# Mutating an antibody Fv against the Tube death domain

The target was the death domain of Drosophila melanogaster Tube: YSRNTELRRVEDNDIYRLAKILDENSCWRKLMSIIPKGMDVQACSGAGCLNFPAEIKKGFKYTAQDVFQIDEAANRLPPDQSKSQMMIDEWKTSGKLNERPTVGVLLQLLVQAELFSAADFVALDF

The starting Fv was: VH: QVQLQQSGPRLVRPSQTLSLTCAISGDSKQLKLYLWSWIRQSPSRGLEWLGRTGSNSNWGNDYAVSVKSRITVNPDTSRNQFTLQLNSVTPEDTALYYCARLNRINFALDIWGQGTLVTVSS VL: QSALTQPASVSGSPGQSITISCTGTSSDAKYFRLASWYQQHPDKAPKVLLYEVSQRPSGVSSRFSGSKSGNTASLTISGLQAEDQADYHCSSLAGRYILVFGGGTKLTVL

Computed backbone of the complex, before any changes:
């Protein structure tokens, strides 16, 4: 994959492996909580990926209620269902054409959230 | 803009410890979000990556096999800097030493210090 | 120490294109998608020229381009200029958390 590859085009097994890492200590909550509203995902795919964005300056895409809805949906499923998988599936298909998350955006947010096990997996194994 | 400023002695005696410091100008968050490396350069070996700090409390430092038994790289968050210690030096450790920022997304060394020439001799 | 092989020197005339190779061992191909190139003028620190094989940082001329094939990364400089006379270093991961450099290449512009 390239940094410009949309998450929805990443192979299901790679998403599954990422979800397993994010299930540890409910790290998916940290990631979901910092996804920015209306982020231009193309800003990272070019020359900008040497530096992290200085800050996320608009509101956040998901609320505490959205996080709660992931918990509620997971409670209605077998206990081995990944909440991280559910969150990633929601996020990867959300937004307009130029707002859908890419591998580059995912990696940026994982580092910003200090989720370094997941960040290293995406950087080295995707 | 982030800049790296190096300091430390330029002459070290054999068997002593070489100690260098790299001060990071700017945001103190830099130590957390990036990895921090030491590299040395000599005519006989060219550029040689020596090691880096661990990225957080759950990972240790990573060091080149050639120096792993003698090297320590430590962050100092209170002073926004990181250090190199190289024990039991010999004249073969004479080199131009650089600190550099390692980008965690692409693993490039995207910011370098000015360099410190260290001579190991009697 | 150097796990990456570069030619010791290359030369070219102004306006020409030159290519510098960087070849790893058989196991290095896995990480060559993260190869980087550095330009170093005399008495200066290296400066990142390319990252992720072919990506240019802001301020780097489009005359510099990169590619890879298997365990070989390549830097191409088109429209060669006098100020391109420098040392060029490649780097890559030698394992998940270990960086290595090539031996370096001295470019002479005649």

The site comprised a largely helical stretch of Tube from L107 to F126, a loop around S45 to L50, and R3. At the start, heavy-chain CDR-H3 lay against its hydrophobic residues, while the light chain gathered around target L124 and formed salt bridges with target R3 and D125.

Numbering is sequential along each chain. Antibody residues are marked heavy-chain or light-chain, and all others belong to Tube. All structures and effects on binding were computed, not measured.

## The CDR-H3 base and the light-chain loops

The first trial, heavy-chain R101T, was predicted to be harmless. Neither side chain held a lasting contact with Tube from this spot at the base of CDR-H3. The pose shifted and heavy-chain N58 gained a hydrogen bond to target S117, but with no net benefit the starting design stayed in place.

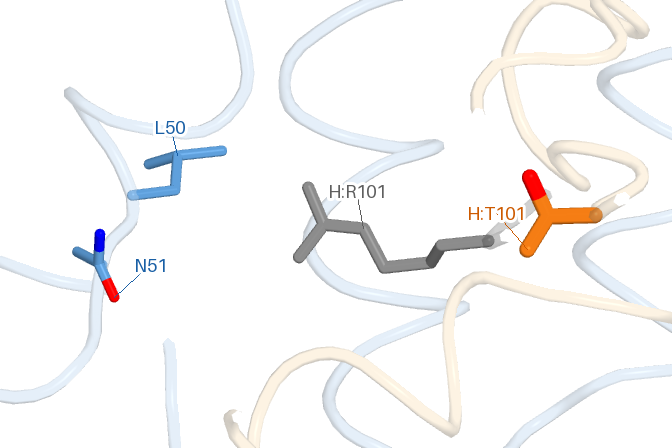
Heavy-chain R101T near target L50 and N51, with the old side chain gray, the new one orange and target residues blue. Here and below, any dashes link polar atoms that lie close in one sampled model; the text follows the consensus of the predictions, so the two can differ.

Light-chain R96V, in CDR-L3, was predicted to diminish binding. The arginine had rested against target L124 and formed a salt bridge with D125. Valine kept the hydrophobic contact but could not pair with the carboxylate, suggesting that packing alone was not enough here.

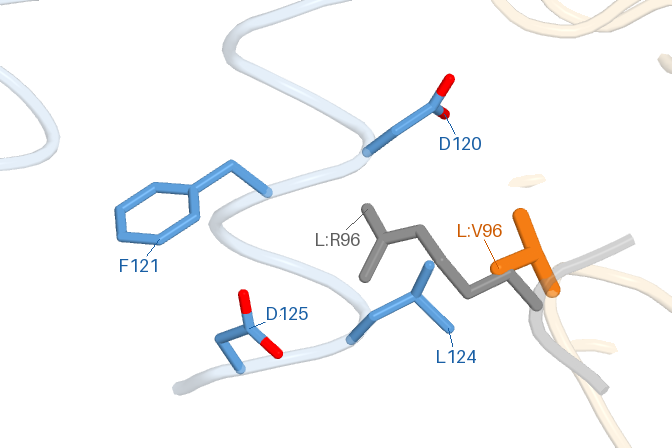
Light-chain R96V beside target L124 and D125.

With light-chain Q55Y, in CDR-L2, predicted binding was weaker. The glutamine had only grazed target S45, whereas tyrosine lay against R3 and G46. Meanwhile, target R3 lost its hydrogen bond to the heavy-chain I105 backbone and its packing with light-chain E52, so the ring may have disturbed better interactions than it supplied.

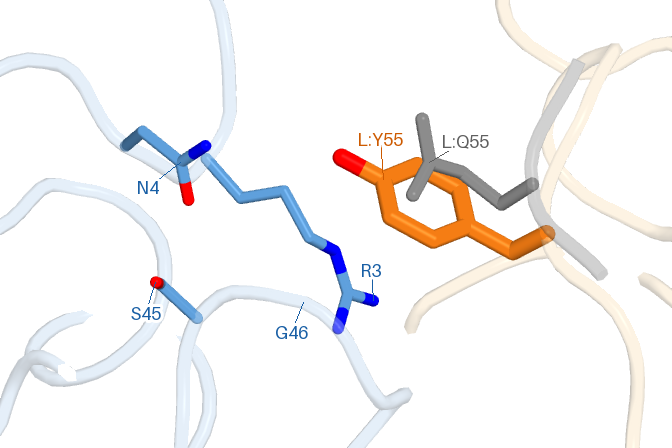
Light-chain Q55Y with target R3, S45 and G46.

## CDR-H1 and the edges of the site

The next trial combined heavy-chain Q30H, heavy-chain K32R and light-chain Y97R, and was expected to enhance affinity. In CDR-H1, histidine packed against target F52 and hydrogen-bonded to the P53 backbone, where glutamine had made no stable contact. Heavy-chain R32 kept the salt bridge to target E114 and added packing against it. Light-chain R97 gave up the tyrosine's faint contact with target D120 and L124. All three mutations were carried forward, and this trial could not divide the credit among them.

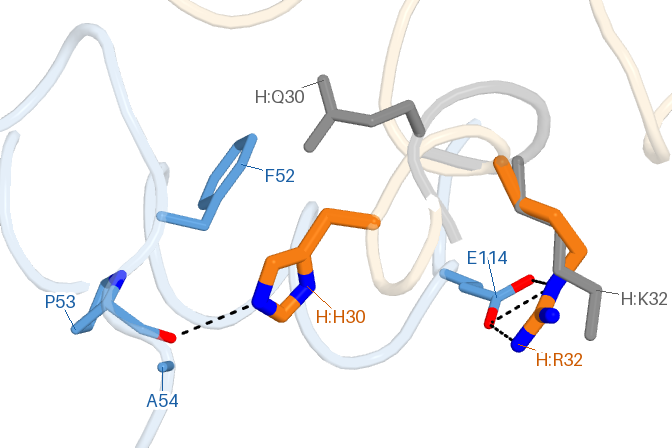
Heavy-chain Q30H and K32R with target F52, P53 and E114.

Heavy-chain D110M, in CDR-H3, was predicted to be harmful relative to this new best design. Aspartate had sat against target L50, while the longer methionine met G46 and A47. The pose shifted, and heavy-chain Y34 lost its hold on target L50 and F52, which the contacts gained elsewhere apparently did not repay.

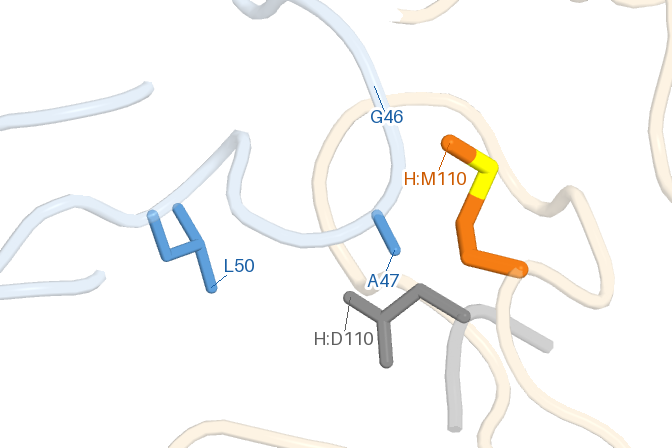
Heavy-chain D110M beside target G46, A47 and L50.

Light-chain Q55T left predicted binding about the same and was not kept. Threonine gave up a marginal contact with target G46. Together with the tyrosine result, this suggested that the position contributed little and accepted a small side chain more readily than a bulky ring.

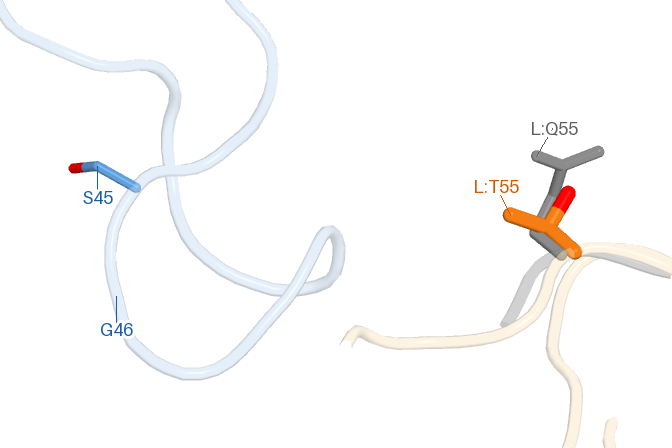
Light-chain Q55T near target S45 and G46.

Light-chain R96N was expected to reduce affinity. The short, neutral asparagine lost both the packing against target L124 and the salt bridge with D125. A hydrophobic and a polar replacement had now both fallen short, and the missing charge pair was the likeliest common cause.

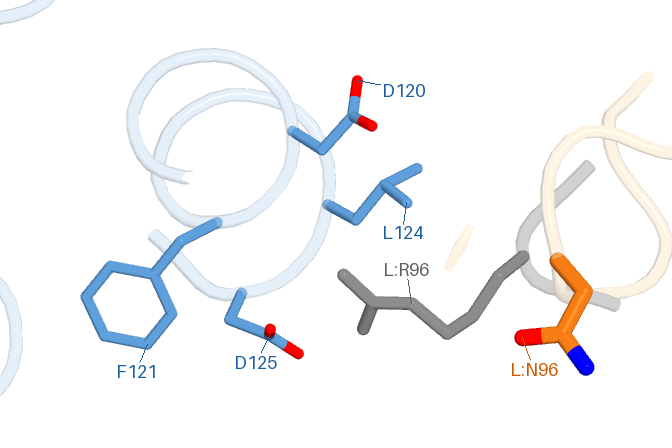
Light-chain R96N with target L124 and D125.

## Around target F116 and L124

Heavy-chain S55F, in CDR-H2, was predicted to boost binding. Serine had made no persistent contact, and phenylalanine only brushed target E114 and F116, although neighboring heavy-chain N56 gained a hydrogen bond to target S117. Such light contact hardly explained the gain, so the ring may have acted by positioning the loop. The mutation joined the best design so far.

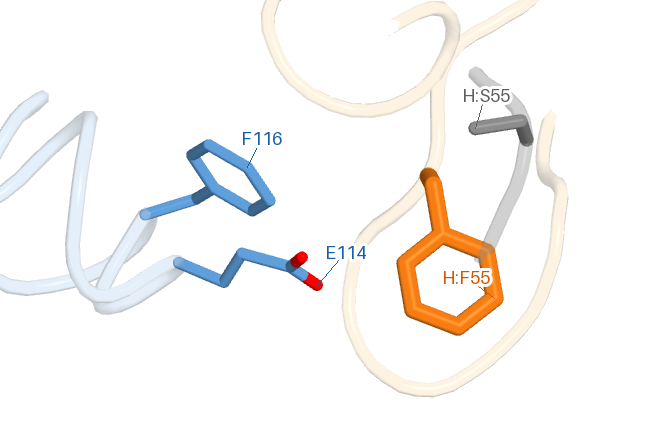
Heavy-chain S55F near target E114 and F116.

The reversion heavy-chain R32K was predicted to be harmless. Arginine had packed and paired with target E114, whereas lysine here only skimmed E114 and F116. New contacts elsewhere, including heavy-chain L33 against target F116, may have compensated. Arginine was retained, though it did not appear essential.

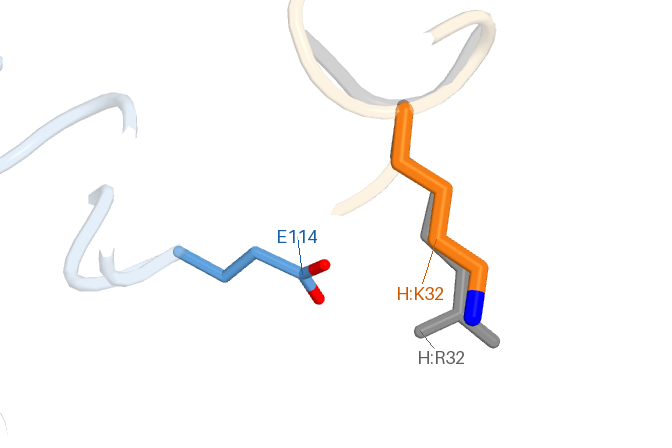
Heavy-chain R32K beside target E114.

Light-chain R33H, in CDR-L1, made no appreciable difference to predicted binding and was set aside. Arginine had packed against target L124 and hydrogen-bonded to its backbone, while histidine bonded to the A123 backbone instead. One backbone bond seemed able to substitute for the other.

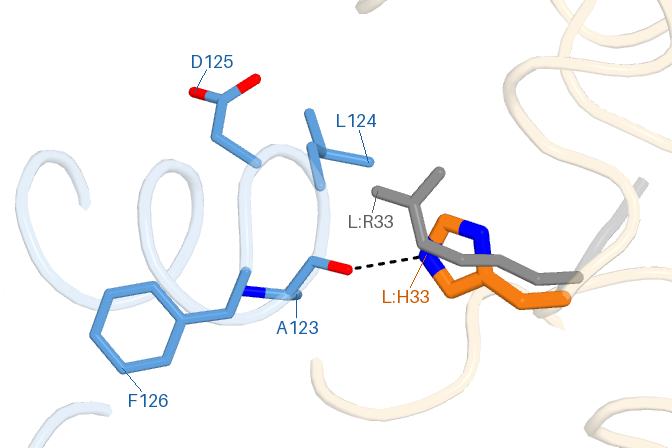
Light-chain R33H with target A123 to F126.

## CDR-H3 and its neighboring loops

Heavy-chain N103T was predicted to be slightly helpful and was carried forward. Asparagine had leaned on target L50, while threonine settled against A47 and G48. Heavy-chain L33 also gained packing with target L50, E114 and F116. The compact, branched side chain may have fitted the small loop residues better and left room for that leucine.

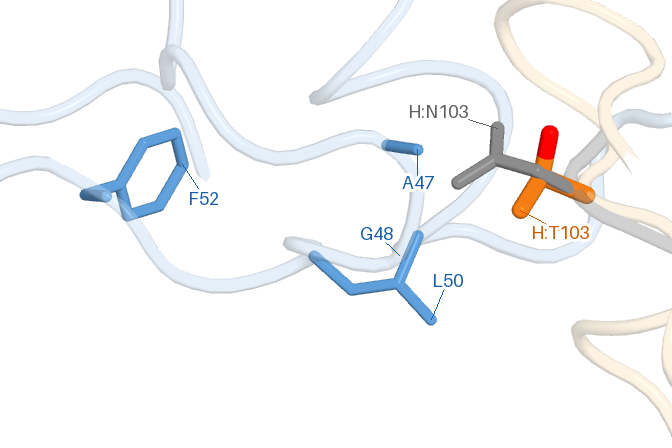
Heavy-chain N103T with target A47, G48 and L50.

Predicted binding was far weaker with heavy-chain R104Y. Arginine had lain against target V111 and F116, and tyrosine touched the same pair, so these contacts alone did not explain the large loss. Arginine has a flexible aliphatic stem that may follow this surface better than a rigid ring, and its charge may have suited nearby target D120, although no salt bridge was seen between them.

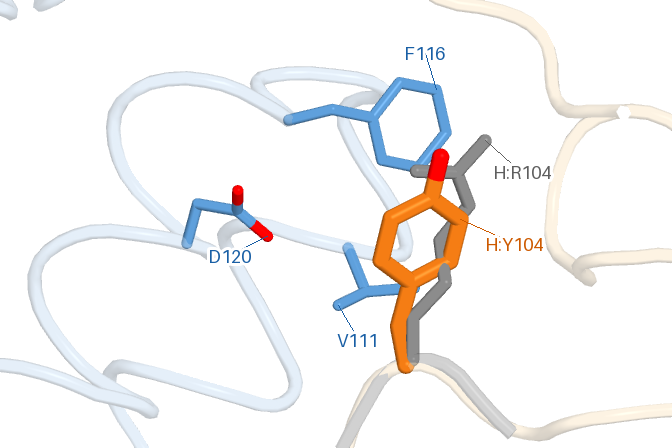
Heavy-chain R104Y with target V111, F116 and D120.

Heavy-chain R32K, F55L and N56G together were predicted to be harmless. Lysine kept the salt bridge with target E114, leucine lost the ring's faint touch on F116, and glycine gave up packing with F116 and the hydrogen bond to S117. The pose shifted, and heavy-chain Y34 gained contacts with target N51 and F52, possibly offsetting those losses. The best design so far was unchanged.

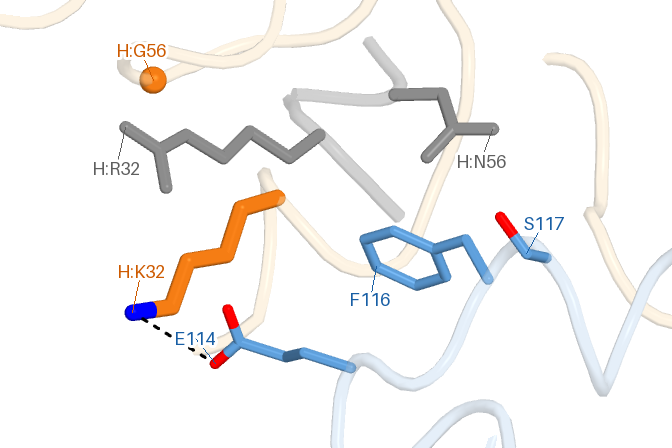
Heavy-chain R32K and N56G with target E114, F116 and S117.

Combining heavy-chain F107Y with light-chain L34Y and A35L was expected to leave affinity about level. The heavy-chain ring still packed against target L124. Light-chain Y34 replaced glancing contacts with packing against target A123 and hydrogen bonds to R3 and the A123 backbone, while light-chain position 35 stayed out of contact. However, light-chain R33 lost its hydrogen bonds to the target backbone, so the set looked like an even exchange and was not adopted.

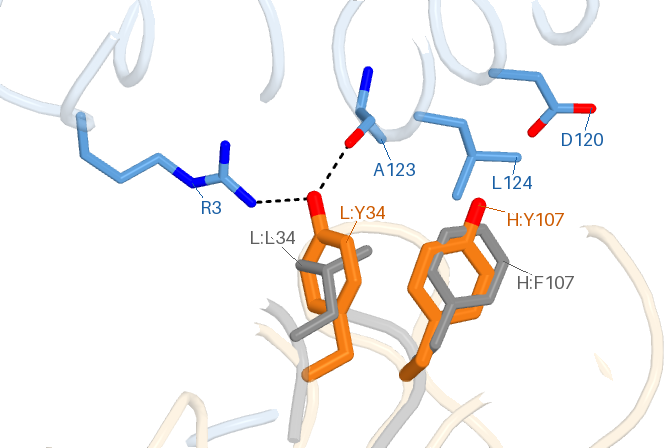
Light-chain L34Y and heavy-chain F107Y with target R3, A123 and L124.

Heavy-chain R104W was predicted to diminish binding greatly. Tryptophan kept contact with target F116 but lost V111, and new salt bridges from light-chain R96 and R97 to target D120 did not rescue it. Both aromatic replacements had been costly, pointing to a need for arginine's shape, its charge or both.

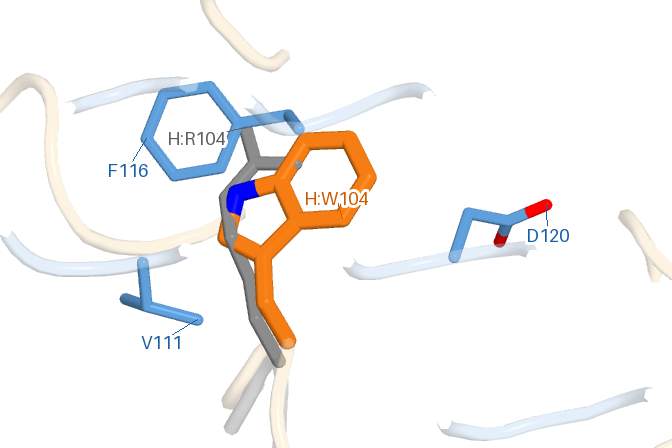
Heavy-chain R104W with target V111, F116 and D120.

Heavy-chain T103D was predicted to be harmful. Aspartate traded threonine's packing against target A47 and G48 for a hydrogen bond to the G48 backbone, and heavy-chain L33 lost contact with target L50 and E114. Since neutral asparagine and threonine both served here, the cost of stripping water from a carboxylate may have outweighed the new bond.

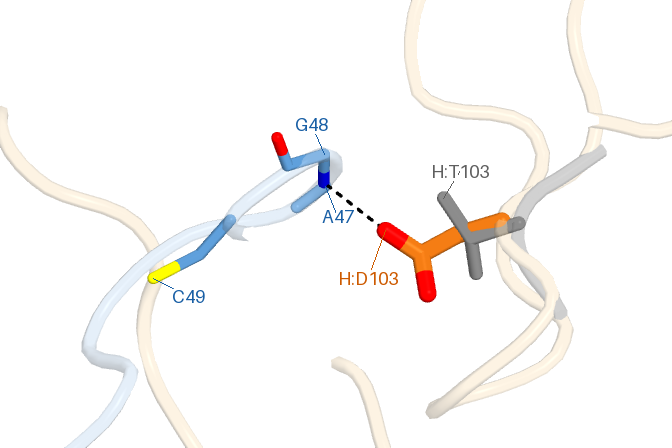
Heavy-chain T103D beside target A47, G48 and C49.

With light-chain L34W, in CDR-L1, predicted binding was essentially unchanged. Leucine had scarcely reached target A123 and L124, whereas tryptophan packed against A123 and hydrogen-bonded to its backbone. Light-chain Y31 lost its packing with target L124, perhaps canceling the gain, and the leucine stayed.

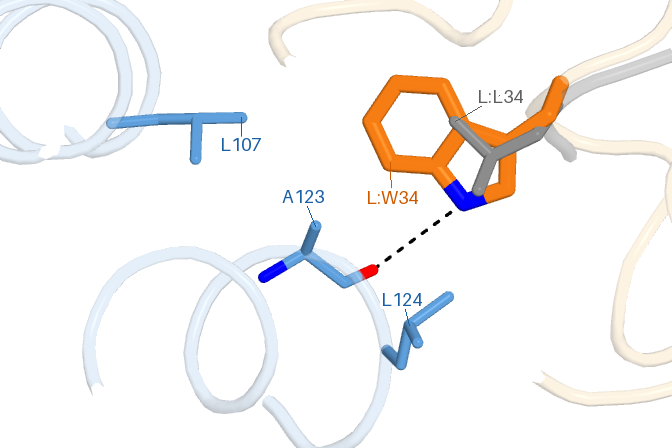
Light-chain L34W with target L107, A123 and L124.

Heavy-chain N106I, in CDR-H3, was expected to reduce affinity. Asparagine had lightly touched target A47, while isoleucine packed against L50. Heavy-chain L33 lost its own contact with target L50, so the new side chain may have competed for a surface that was already covered.

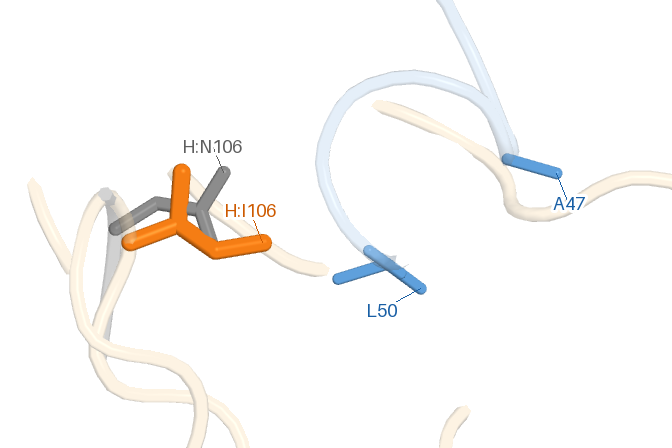
Heavy-chain N106I near target A47 and L50.

## The whole interface

The best design overall carried heavy-chain Q30H, K32R, S55F and N103T plus light-chain Y97R, and its predicted binding was far stronger than that of the starting Fv. Its interface was modelled with confidence.

Its sequence was: VH: QVQLQQSGPRLVRPSQTLSLTCAISGDSKHLRLYLWSWIRQSPSRGLEWLGRTGFNSNWGNDYAVSVKSRITVNPDTSRNQFTLQLNSVTPEDTALYYCARLTRINFALDIWGQGTLVTVSS VL: QSALTQPASVSGSPGQSITISCTGTSSDAKYFRLASWYQQHPDKAPKVLLYEVSQRPSGVSSRFSGSKSGNTASLTISGLQAEDQADYHCSSLAGRRILVFGGGTKLTVL

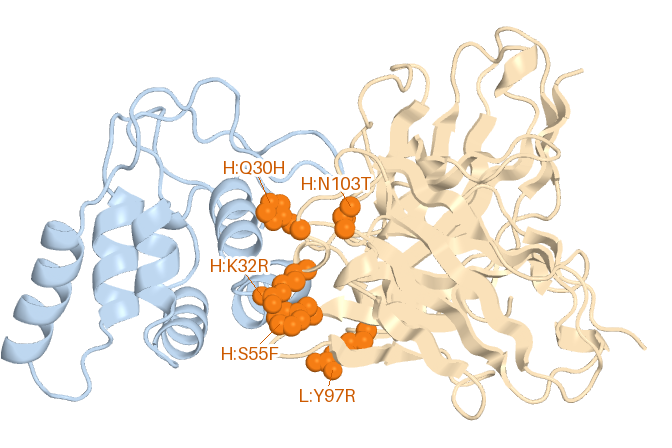
The final complex, with Tube pale blue, the Fv pale orange and side chains that differ from the start as orange spheres.

The predictions favored a binder that covered Tube's hydrophobic patches and paired with the charges beside them. The clearest preferences were for arginine at heavy-chain 104, across target V111 and F116, and at light-chain 96, reaching both target L124 and D125. A small, neutral threonine at heavy-chain 103 suited target A47 and G48. Phenylalanine was favored over serine at heavy-chain 55, though it was replaceable in combination with other mutations.

Hydrophobic heavy-chain L33, Y34 and I105 surrounded target L50, the rings of heavy-chain F107 and light-chain Y31 met target L124, and light-chain E52 paired with target R3. None of these was mutated alone, so their importance rested on the modelled contacts. Heavy-chain 32 accepted either lysine or arginine, and light-chain 33 and 34 tolerated other hydrogen-bond donors.

The predictions disfavored aromatic rings at heavy-chain 104, short neutral residues at light-chain 96 and a negative charge at heavy-chain 103. They also argued against extra hydrophobic bulk facing the target's S45 to L50 loop from heavy-chain 106, heavy-chain 110 or light-chain 55, where new contacts came at the expense of existing ones.